A tryptophan, in a loop it shares with a glutamate and an isoleucine, marks this site on Methanosarcina translation initiation factor 1A. Nearby strands add a methionine and several charged side chains. Facing them is an 85-residue helical minibinder.

Target sequence: MANYRSAVRKRQSGANRPVNPGDNPEVTRVRTPRKDRNEVLATVASLLGSKRVTLQCMDGVVRMGRIPGSKNKKMWIREGDIVIANPWEIQDSKADVIWKYTRPQVDWLERKGYLN

Starting binder: NLFLPDDEIIRILQDKRNRRRYFRDTMRAARRASLADKERIARQAIRVEERLENPEIVRDMEEFLEDLNDIVREGREREERAAAQ

Backbone model:
Amino acid sequence: MANYRSAVRKRQSGANRPVNPGDNPEVTRVRTPRKDRNEVLATVASLLGSKRVTLQCMDGVVRMGRIPGSKNKKMWIREGDIVIANPWEIQDSKADVIWKYTRPQVDWLERKGYLN
Amino acid sequence: NLFLPDDEIIRILQDKRNRRRYFRDTMRAARRASLADKERIARQAIRVEERLENPEIVRDMEEFLEDLNDIVREGREREERAAAQ
Repeated sequence: MANYRSAVRKRQSGANRPVNPGDNPEVTRVRTPRKDRNEVLATVASLLGSKRVTLQCMDGVVRMGRIPGSKNKKMWIREGDIVIANPWEIQDSKADVIWKYTRPQVDWLERKGYLN
Repeated sequence: NLFLPDDEIIRILQDKRNRRRYFRDTMRAARRASLADKERIARQAIRVEERLENPEIVRDMEEFLEDLNDIVREGREREERAAAQ
């Protein structure tokens, strides 16, 4: 089993450092939308003010999204952000924004084909 | 009474003070209602909103609908937990 004395070999061959399995939890635990909870991926198309945004959802529906105002959940949403939306139970043209992805997580989603 | 005729609700909503009172009283009743009645209240509110023309009233109704959606979702989640036992 190679202990990492091969750090010398990494310098000789450039950046051949082994992947460190504990160092990137954002990539190993990327939340995906749960179909059983009626969750869909969406892109924030525009900011409407008053905690409202226009969402272009991956199911093809444009929805008005509500950003939660909880003191324990602060979301700084910008145009172009990728989010998880939860369409309203009572009205499908509206949704709650329940998760915002970081840039590394969006890259992961792209690599795995979630963004299309 | 949880269920007034749609036309009467629309008339009540025209006056800001009456509208505010109606939303408060209806939300209080909806929180205590069965899930079926919560959903019925929500469907009526959506139907009424479609007939509103005044943007200020529509905006106030949308805020009310946000709160209704929350209590319907909570009610459905509660019934799902009970059914899983």

Every structure and binding effect described here is a computational prediction, not a measurement.

The binder meets the target's Trp88 loop and adjoining strands with helices 3 and 4. Each mutant is made from, and compared with, the reference: the best design so far, initially the starting binder. Residues belong to the binder unless marked as the target's.

## Mutant 1: Glu49Tyr/Arg73Lys

Glu49 on helix 3 grazes target Gln91 and Lys94. Arg73 on helix 4 hydrogen-bonds to target Asn86 and forms a salt bridge with target Asp96. Is replacing both bad news for binding?

Result: Yes, predicted binding is far worse. No reliable bound structure emerges, so contacts cannot show which substitution is responsible.

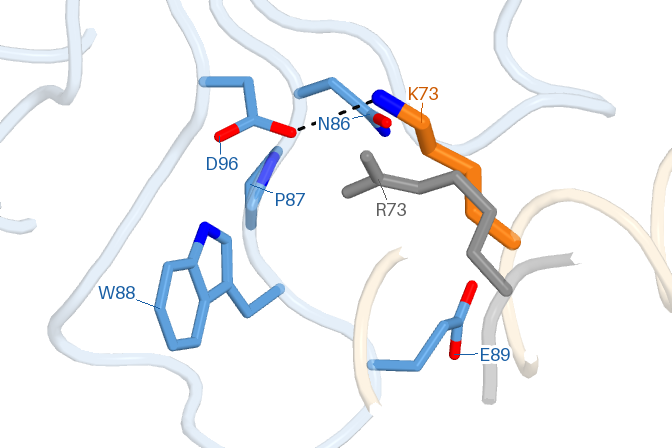
Arg73Lys, with the old side chain gray, the new one orange, and target residues, including Asn86 and Asp96, blue. Dashes in these pictures mark polar contacts in a single prediction; the text counts only contacts that most of the models share.

## Mutant 2: Arg73Lys/Arg76Tyr

Arg76, a turn beyond Arg73, lies against target Glu89 and pairs with its charge. Does Arg73Lys/Arg76Tyr do anything to binding?

Result: Not really; the prediction is about the same, and the reference stays. Lys73 keeps the hydrogen bond and Tyr76 the packing. Both salt bridges disappear, suggesting that neither is essential here.

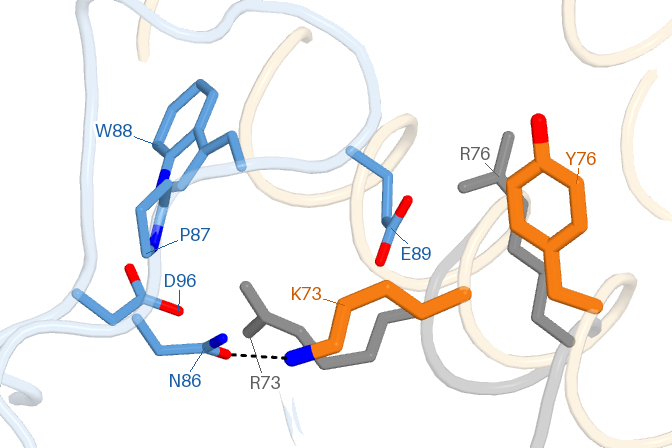
Arg73Lys/Arg76Tyr beside target Asn86, Glu89 and Asp96.

## Mutant 3: Glu62Trp

Glu62 on helix 4 forms a salt bridge with target Lys94. Is tryptophan here enhancing, neutral or detrimental?

Result: Neutral for predicted affinity, so it is not kept. Trp62 rests against target Arg52, Met64, Arg66, Trp88 and Lys94, and Arg76 gains a hydrogen bond to the backbone of target Glu89. The added packing may only offset the lost charge pair and the cost of fitting a large ring.

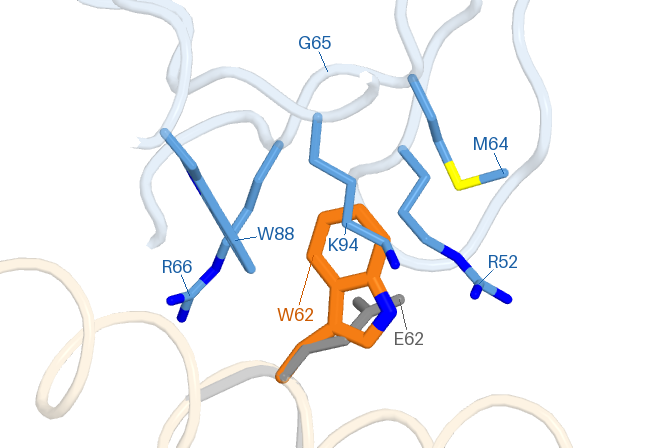
Glu62Trp near target Met64, Trp88 and Lys94, with the old binder laid onto the new pose.

## Mutant 4: Ile46Thr/Asn69Tyr

Ile46 on helix 3 touches target Ile90 and Gln91. Asn69 on helix 4 sits against target Trp88 and Ile90 and hydrogen-bonds to the backbone of target Glu89 and Ile90. Does this pair of substitutions hurt binding?

Result: Yes, severely in the prediction, and the binder cannot be placed with confidence. Threonine offers less hydrophobic surface, and tyrosine probably cannot reproduce the amide's hydrogen bonds; either could matter.

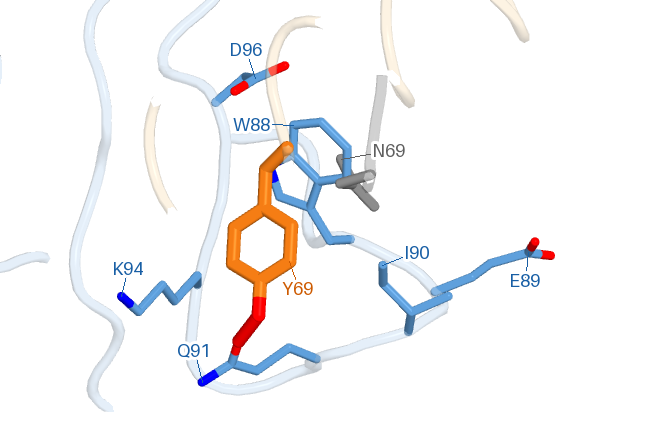
Asn69Tyr beside target Trp88, Glu89 and Ile90.

## Mutant 5: Ala42Phe

Ala42 on helix 3 nestles against target Ile90. Does phenylalanine here change binding at all?

Result: Yes, it greatly weakens predicted binding, leaving no dependable model of the complex. A space that suits a methyl group probably has no room for a ring.

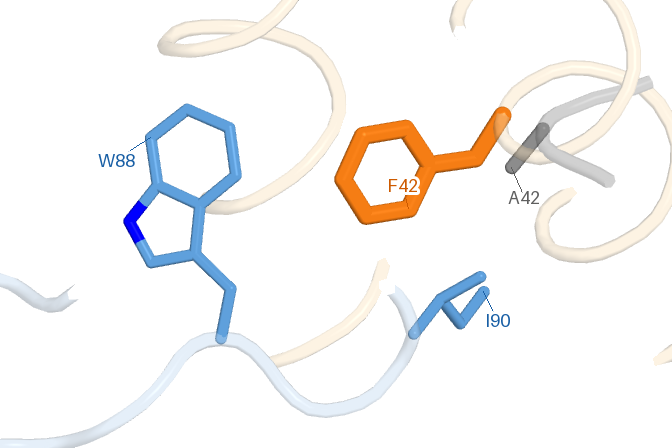
Ala42Phe beside target Trp88 and Ile90.

## Mutant 6: Leu65Trp/Asn69Arg

Leu65 on helix 4 only brushes target Trp88, Ile90, Gln91 and Lys94, while Asn69 bonds to the target's loop backbone. Is enlarging both enhancing, neutral or detrimental?

Result: Strongly detrimental to computed affinity. The bound arrangement is uncertain, but crowding and lost backbone hydrogen bonds are both plausible causes.

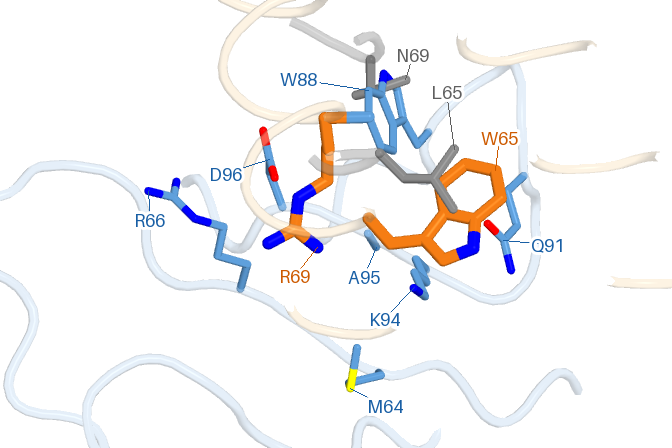
Leu65Trp/Asn69Arg near target Trp88, Gln91, Lys94 and Asp96.

## Mutant 7: Glu62Phe

Glu62 still pairs with target Lys94 in the reference. Is phenylalanine here bad news for binding?

Result: No, it is good news: predicted binding improves, and this becomes the reference. Phe62 covers target Arg52, Met64, Arg66, Trp88 and Lys94. Methionine, tryptophan and the hydrocarbon stems of the basic residues offer a nonpolar patch that seems to fit phenylalanine better than tryptophan. The gain comes although Arg73 loses its bonds to target Asn86 and Asp96, and Glu66 now lies near the like charge of target Asp96.

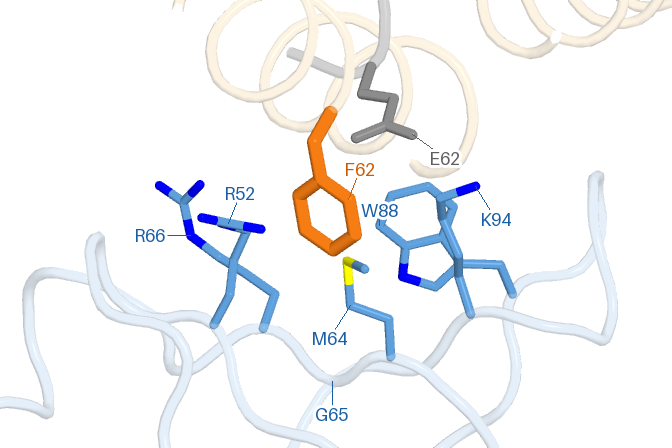
Glu62Phe among target Arg52, Met64, Arg66, Trp88 and Lys94.

## Mutant 8: Phe62Leu/Asn69Met

Phe62 covers the nonpolar patch, and Asn69 holds the target's loop backbone. Does Phe62Leu/Asn69Met affect binding?

Result: Yes, modelled binding is much weaker, with no trustworthy placement of the binder. Leucine offers less surface and methionine lacks the hydrogen-bonding amide, so both may contribute.

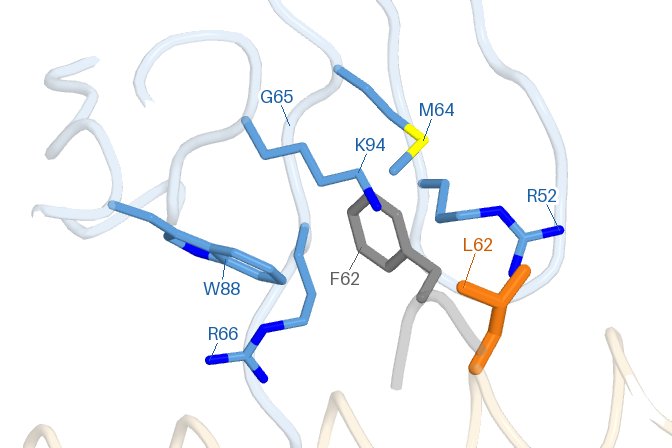
Phe62Leu near target Met64, Trp88 and Lys94.

## Mutant 9: Arg73Asn

In this reference, Arg73 leans on target Glu89. How should asparagine here be classed: enhancing, neutral or detrimental?

Result: Detrimental, with a large predicted loss. Asn73 hardly reaches target Glu89, and Asp70 is no longer close to target Asp96. These small changes do not explain so large a drop. Side-chain length or helix stability may matter, which would fit the tolerance of lysine in mutant 2.

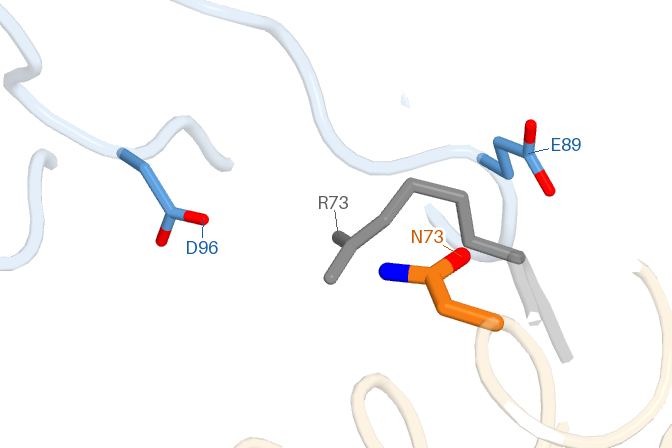
Arg73Asn with target Glu89 and Asp96.

## Mutant 10: Phe62Trp/Glu63Lys

Phe62 sits on the nonpolar patch, while its neighbor Glu63 has no lasting target contact. Is changing both bad for binding?

Result: Yes, binding is expected to be far worse. Trp62 touches target Arg52, Met64 and Lys94 but misses target Arg66 and Trp88, although Arg73 regains its original bonds. A poorer ring fit may combine with repulsion between Lys63 and the target's nearby arginines.

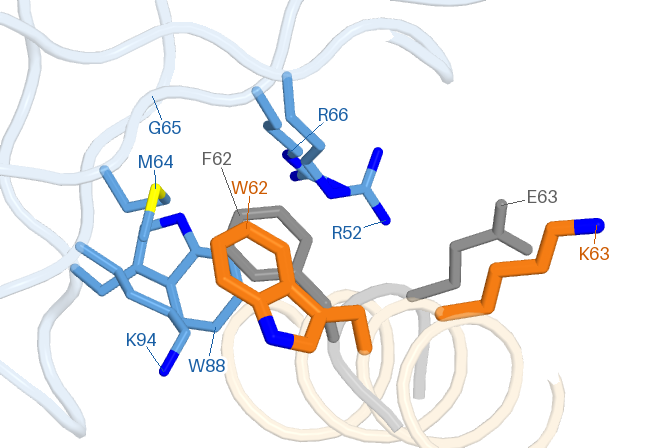
Phe62Trp/Glu63Lys near target Arg52, Met64, Arg66 and Trp88.

## Mutant 11: Glu39Arg/Glu63Asp

Neither Glu39 on helix 3 nor Glu63 on helix 4 touches the target consistently. Does Glu39Arg/Glu63Asp do anything to binding at all?

Result: Yes, it strengthens predicted binding, and both substitutions join the reference. Arg39 forms a salt bridge with target Glu89, and Asp63 with target Arg66. Val72 takes over from Arg73 against target Glu89, and Glu66 settles against target Asp96. Better charge matching is the likely reason, though neither substitution can be credited alone.

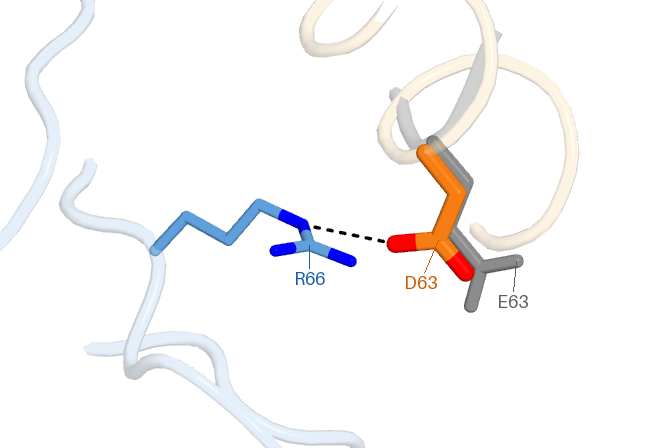
Glu63Asp with target Arg66.

## Mutant 12: Phe62Val

Phe62 spans the patch around target Met64 and Trp88. Is valine here enhancing, neutral or detrimental?

Result: Detrimental to modelled affinity. Val62 reaches only target Lys94, and a salt bridge that Glu49 makes to that lysine in the reference is lost. Valine appears too short to cover the patch.

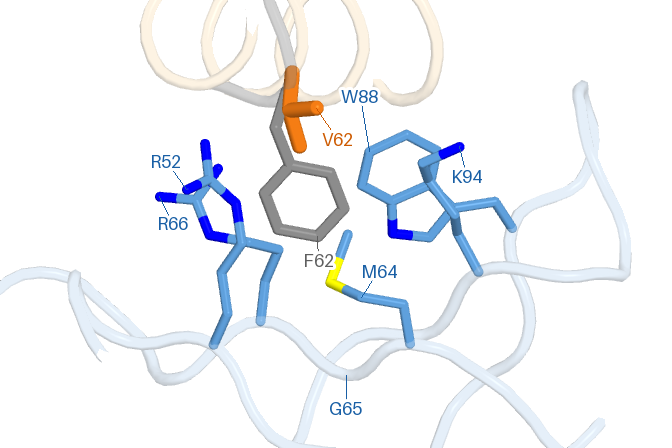
Phe62Val near target Met64, Trp88 and Lys94.

## Mutant 13: Arg59Asp/Arg76Tyr

Arg59 on helix 4 touches target Ser50 and Arg52, despite sharing the latter's charge. Arg76 pairs with target Glu89. Is replacing both arginines bad news?

Result: Yes, predicted binding is worse. Asp59 touches only target Ser50. Tyr76 still lies against target Glu89, but that glutamate loses its salt bridges to both positions 39 and 76. This may outweigh any relief of repulsion at position 59 and Arg73's new hydrogen bonds to target Asn86 and Pro87.

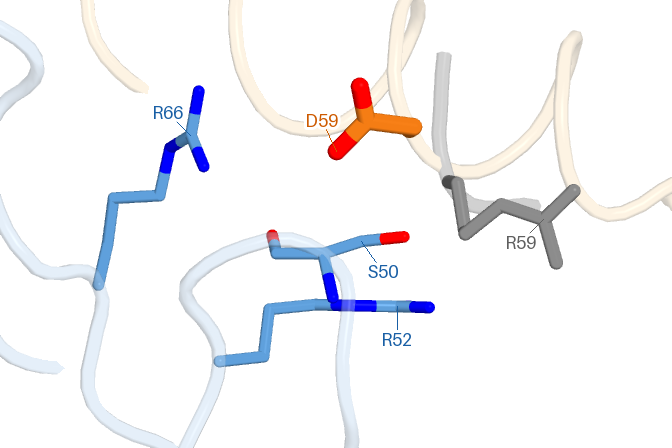
Arg59Asp with target Ser50, Arg52 and Arg66.

## Mutant 14: Glu49Lys

Glu49 forms a salt bridge with target Lys94. Does reversing its charge make a difference?

Result: Yes, computed binding weakens sharply. Lys49 finds no stable partner, Arg59 leaves target Arg52, and Asp63 loses its bridge to target Arg66. Repulsion between the lysines may shift the binder.

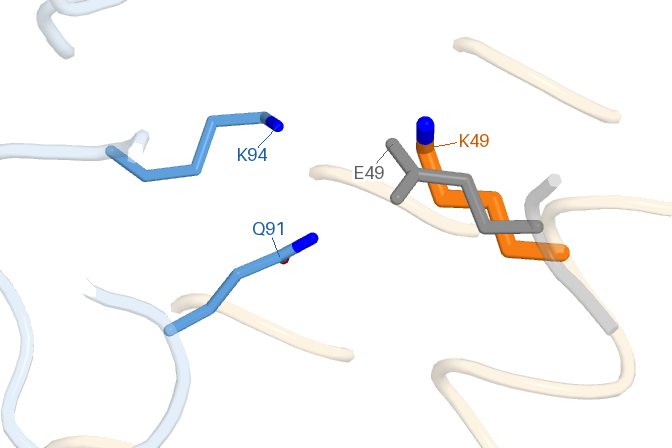
Glu49Lys with target Gln91 and Lys94.

## Mutant 15: Asn69Tyr/Arg76Phe

Asn69 bonds to the target's loop backbone, and Arg76 to the side chain of target Glu89. Are aromatic rings at both positions enhancing, neutral or detrimental?

Result: Highly detrimental in the prediction. Tyr69 still touches target Trp88 and Ile90 but makes no backbone hydrogen bonds, Phe76 has no lasting contact, and Ala42 parts from target Ile90. New salt bridges to target Arg52 and Arg66 apparently cannot make up for a looser hold on the loop.

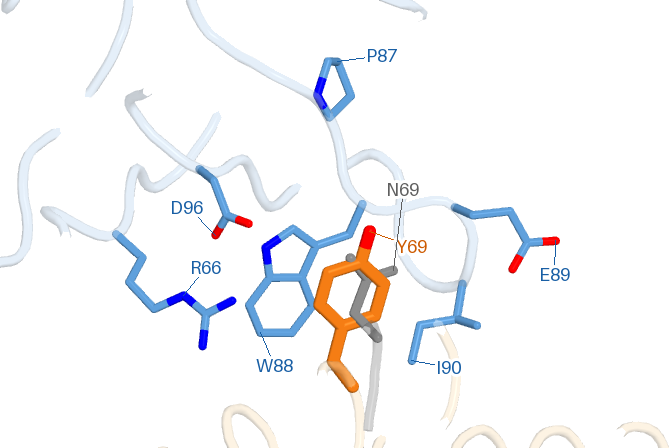
Asn69Tyr beside target Trp88, Glu89 and Ile90.

## Mutant 16: Arg17Lys

Arg17 lies on helix 2, away from the target. Does lysine here harm binding?

Result: No, it is predicted neither to harm nor to help, and it is not kept. Lys17 also makes no contact, which fits a conservative change outside the interface. Arg59 moves off target Arg52 at no evident cost.

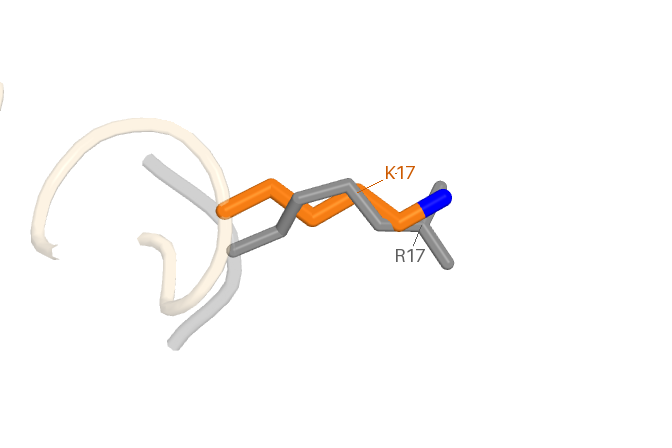
Arg17Lys, with no target residue close enough to be drawn.

## Mutant 17: Glu49Arg/Leu65Phe

Glu49 pairs with target Lys94, and Leu65 now rests on target Trp88. Does Glu49Arg/Leu65Phe alter binding?

Result: Yes, predicted binding weakens. Arg49 has no steady partner, Phe65 only skims target Trp88 and Ile90, and Phe62 loses touch with target Arg66. The charge reversal is a likely contributor, as in mutant 14, though the ring may also play a part.

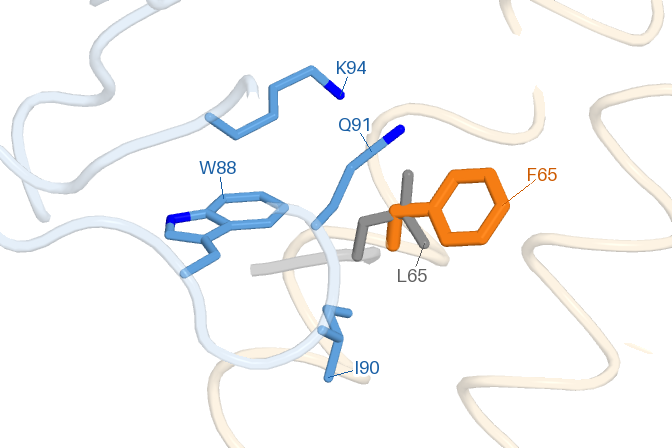
Leu65Phe near target Trp88 and Ile90.

## Mutant 18: Glu66Gly

The binder's Glu66, on helix 4, lies against target Arg66, Trp88 and Asp96, close to the aspartate's negative charge. Is removing its side chain enhancing, neutral or detrimental?

Result: Enhancing for predicted affinity, and this becomes the reference. Gly66 makes a backbone hydrogen bond to target Arg66, which now pairs with Asp70 instead of Asp63. Glycine usually destabilizes helices, but less repulsion and a closer approach may more than repay that cost.

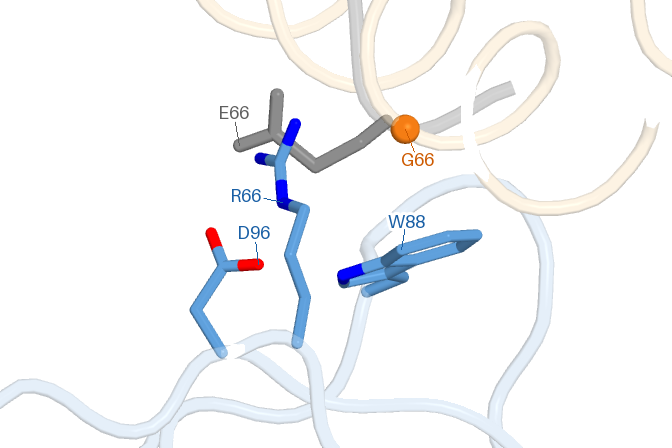
Glu66Gly with target Arg66, Trp88 and Asp96.

## What the predictions favor

The best design is mutant 18, which carries Glu39Arg/Glu62Phe/Glu63Asp/Glu66Gly. It is predicted to bind far better than the starting binder, and its interface is modelled with confidence.

Final binder: NLFLPDDEIIRILQDKRNRRRYFRDTMRAARRASLADKRRIARQAIRVEERLENPEIVRDMFDFLGDLNDIVREGREREERAAAQ

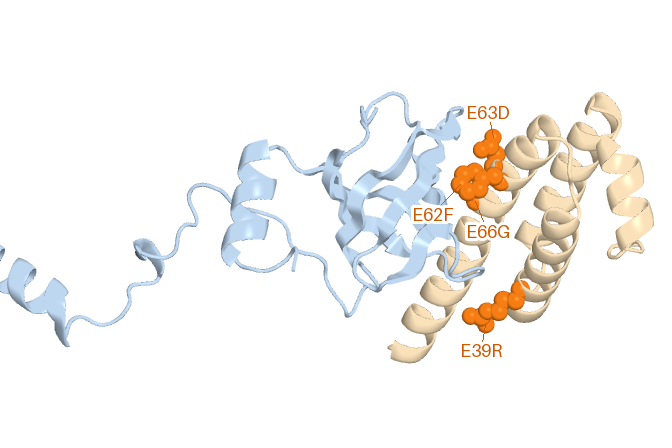
The final complex, with the target pale blue, the binder pale orange, and side chains that differ from the start as orange spheres.

The predictions favor phenylalanine at position 62, on the patch around target Met64 and Trp88. Valine covers too little, and tryptophan does no better than glutamate. Around target Trp88 and Ile90, they favor a small Ala42, with the aliphatic Ile46, Leu65 and Val72 completing the packing. Asn69 supplies hydrogen bonds to the loop backbone, and every mutant that replaces it fares far worse, although none changes it alone.

Around this core, the favored charges complement the target: Glu49 for target Lys94, Arg39 and Arg76 for target Glu89, and an aspartate within reach of target Arg66. Glycine is preferred to glutamate at position 66, and arginine to asparagine at 73. The changes to avoid are a bulky ring at 42, a positive charge at 49 and, probably, any loss of the amide at 69.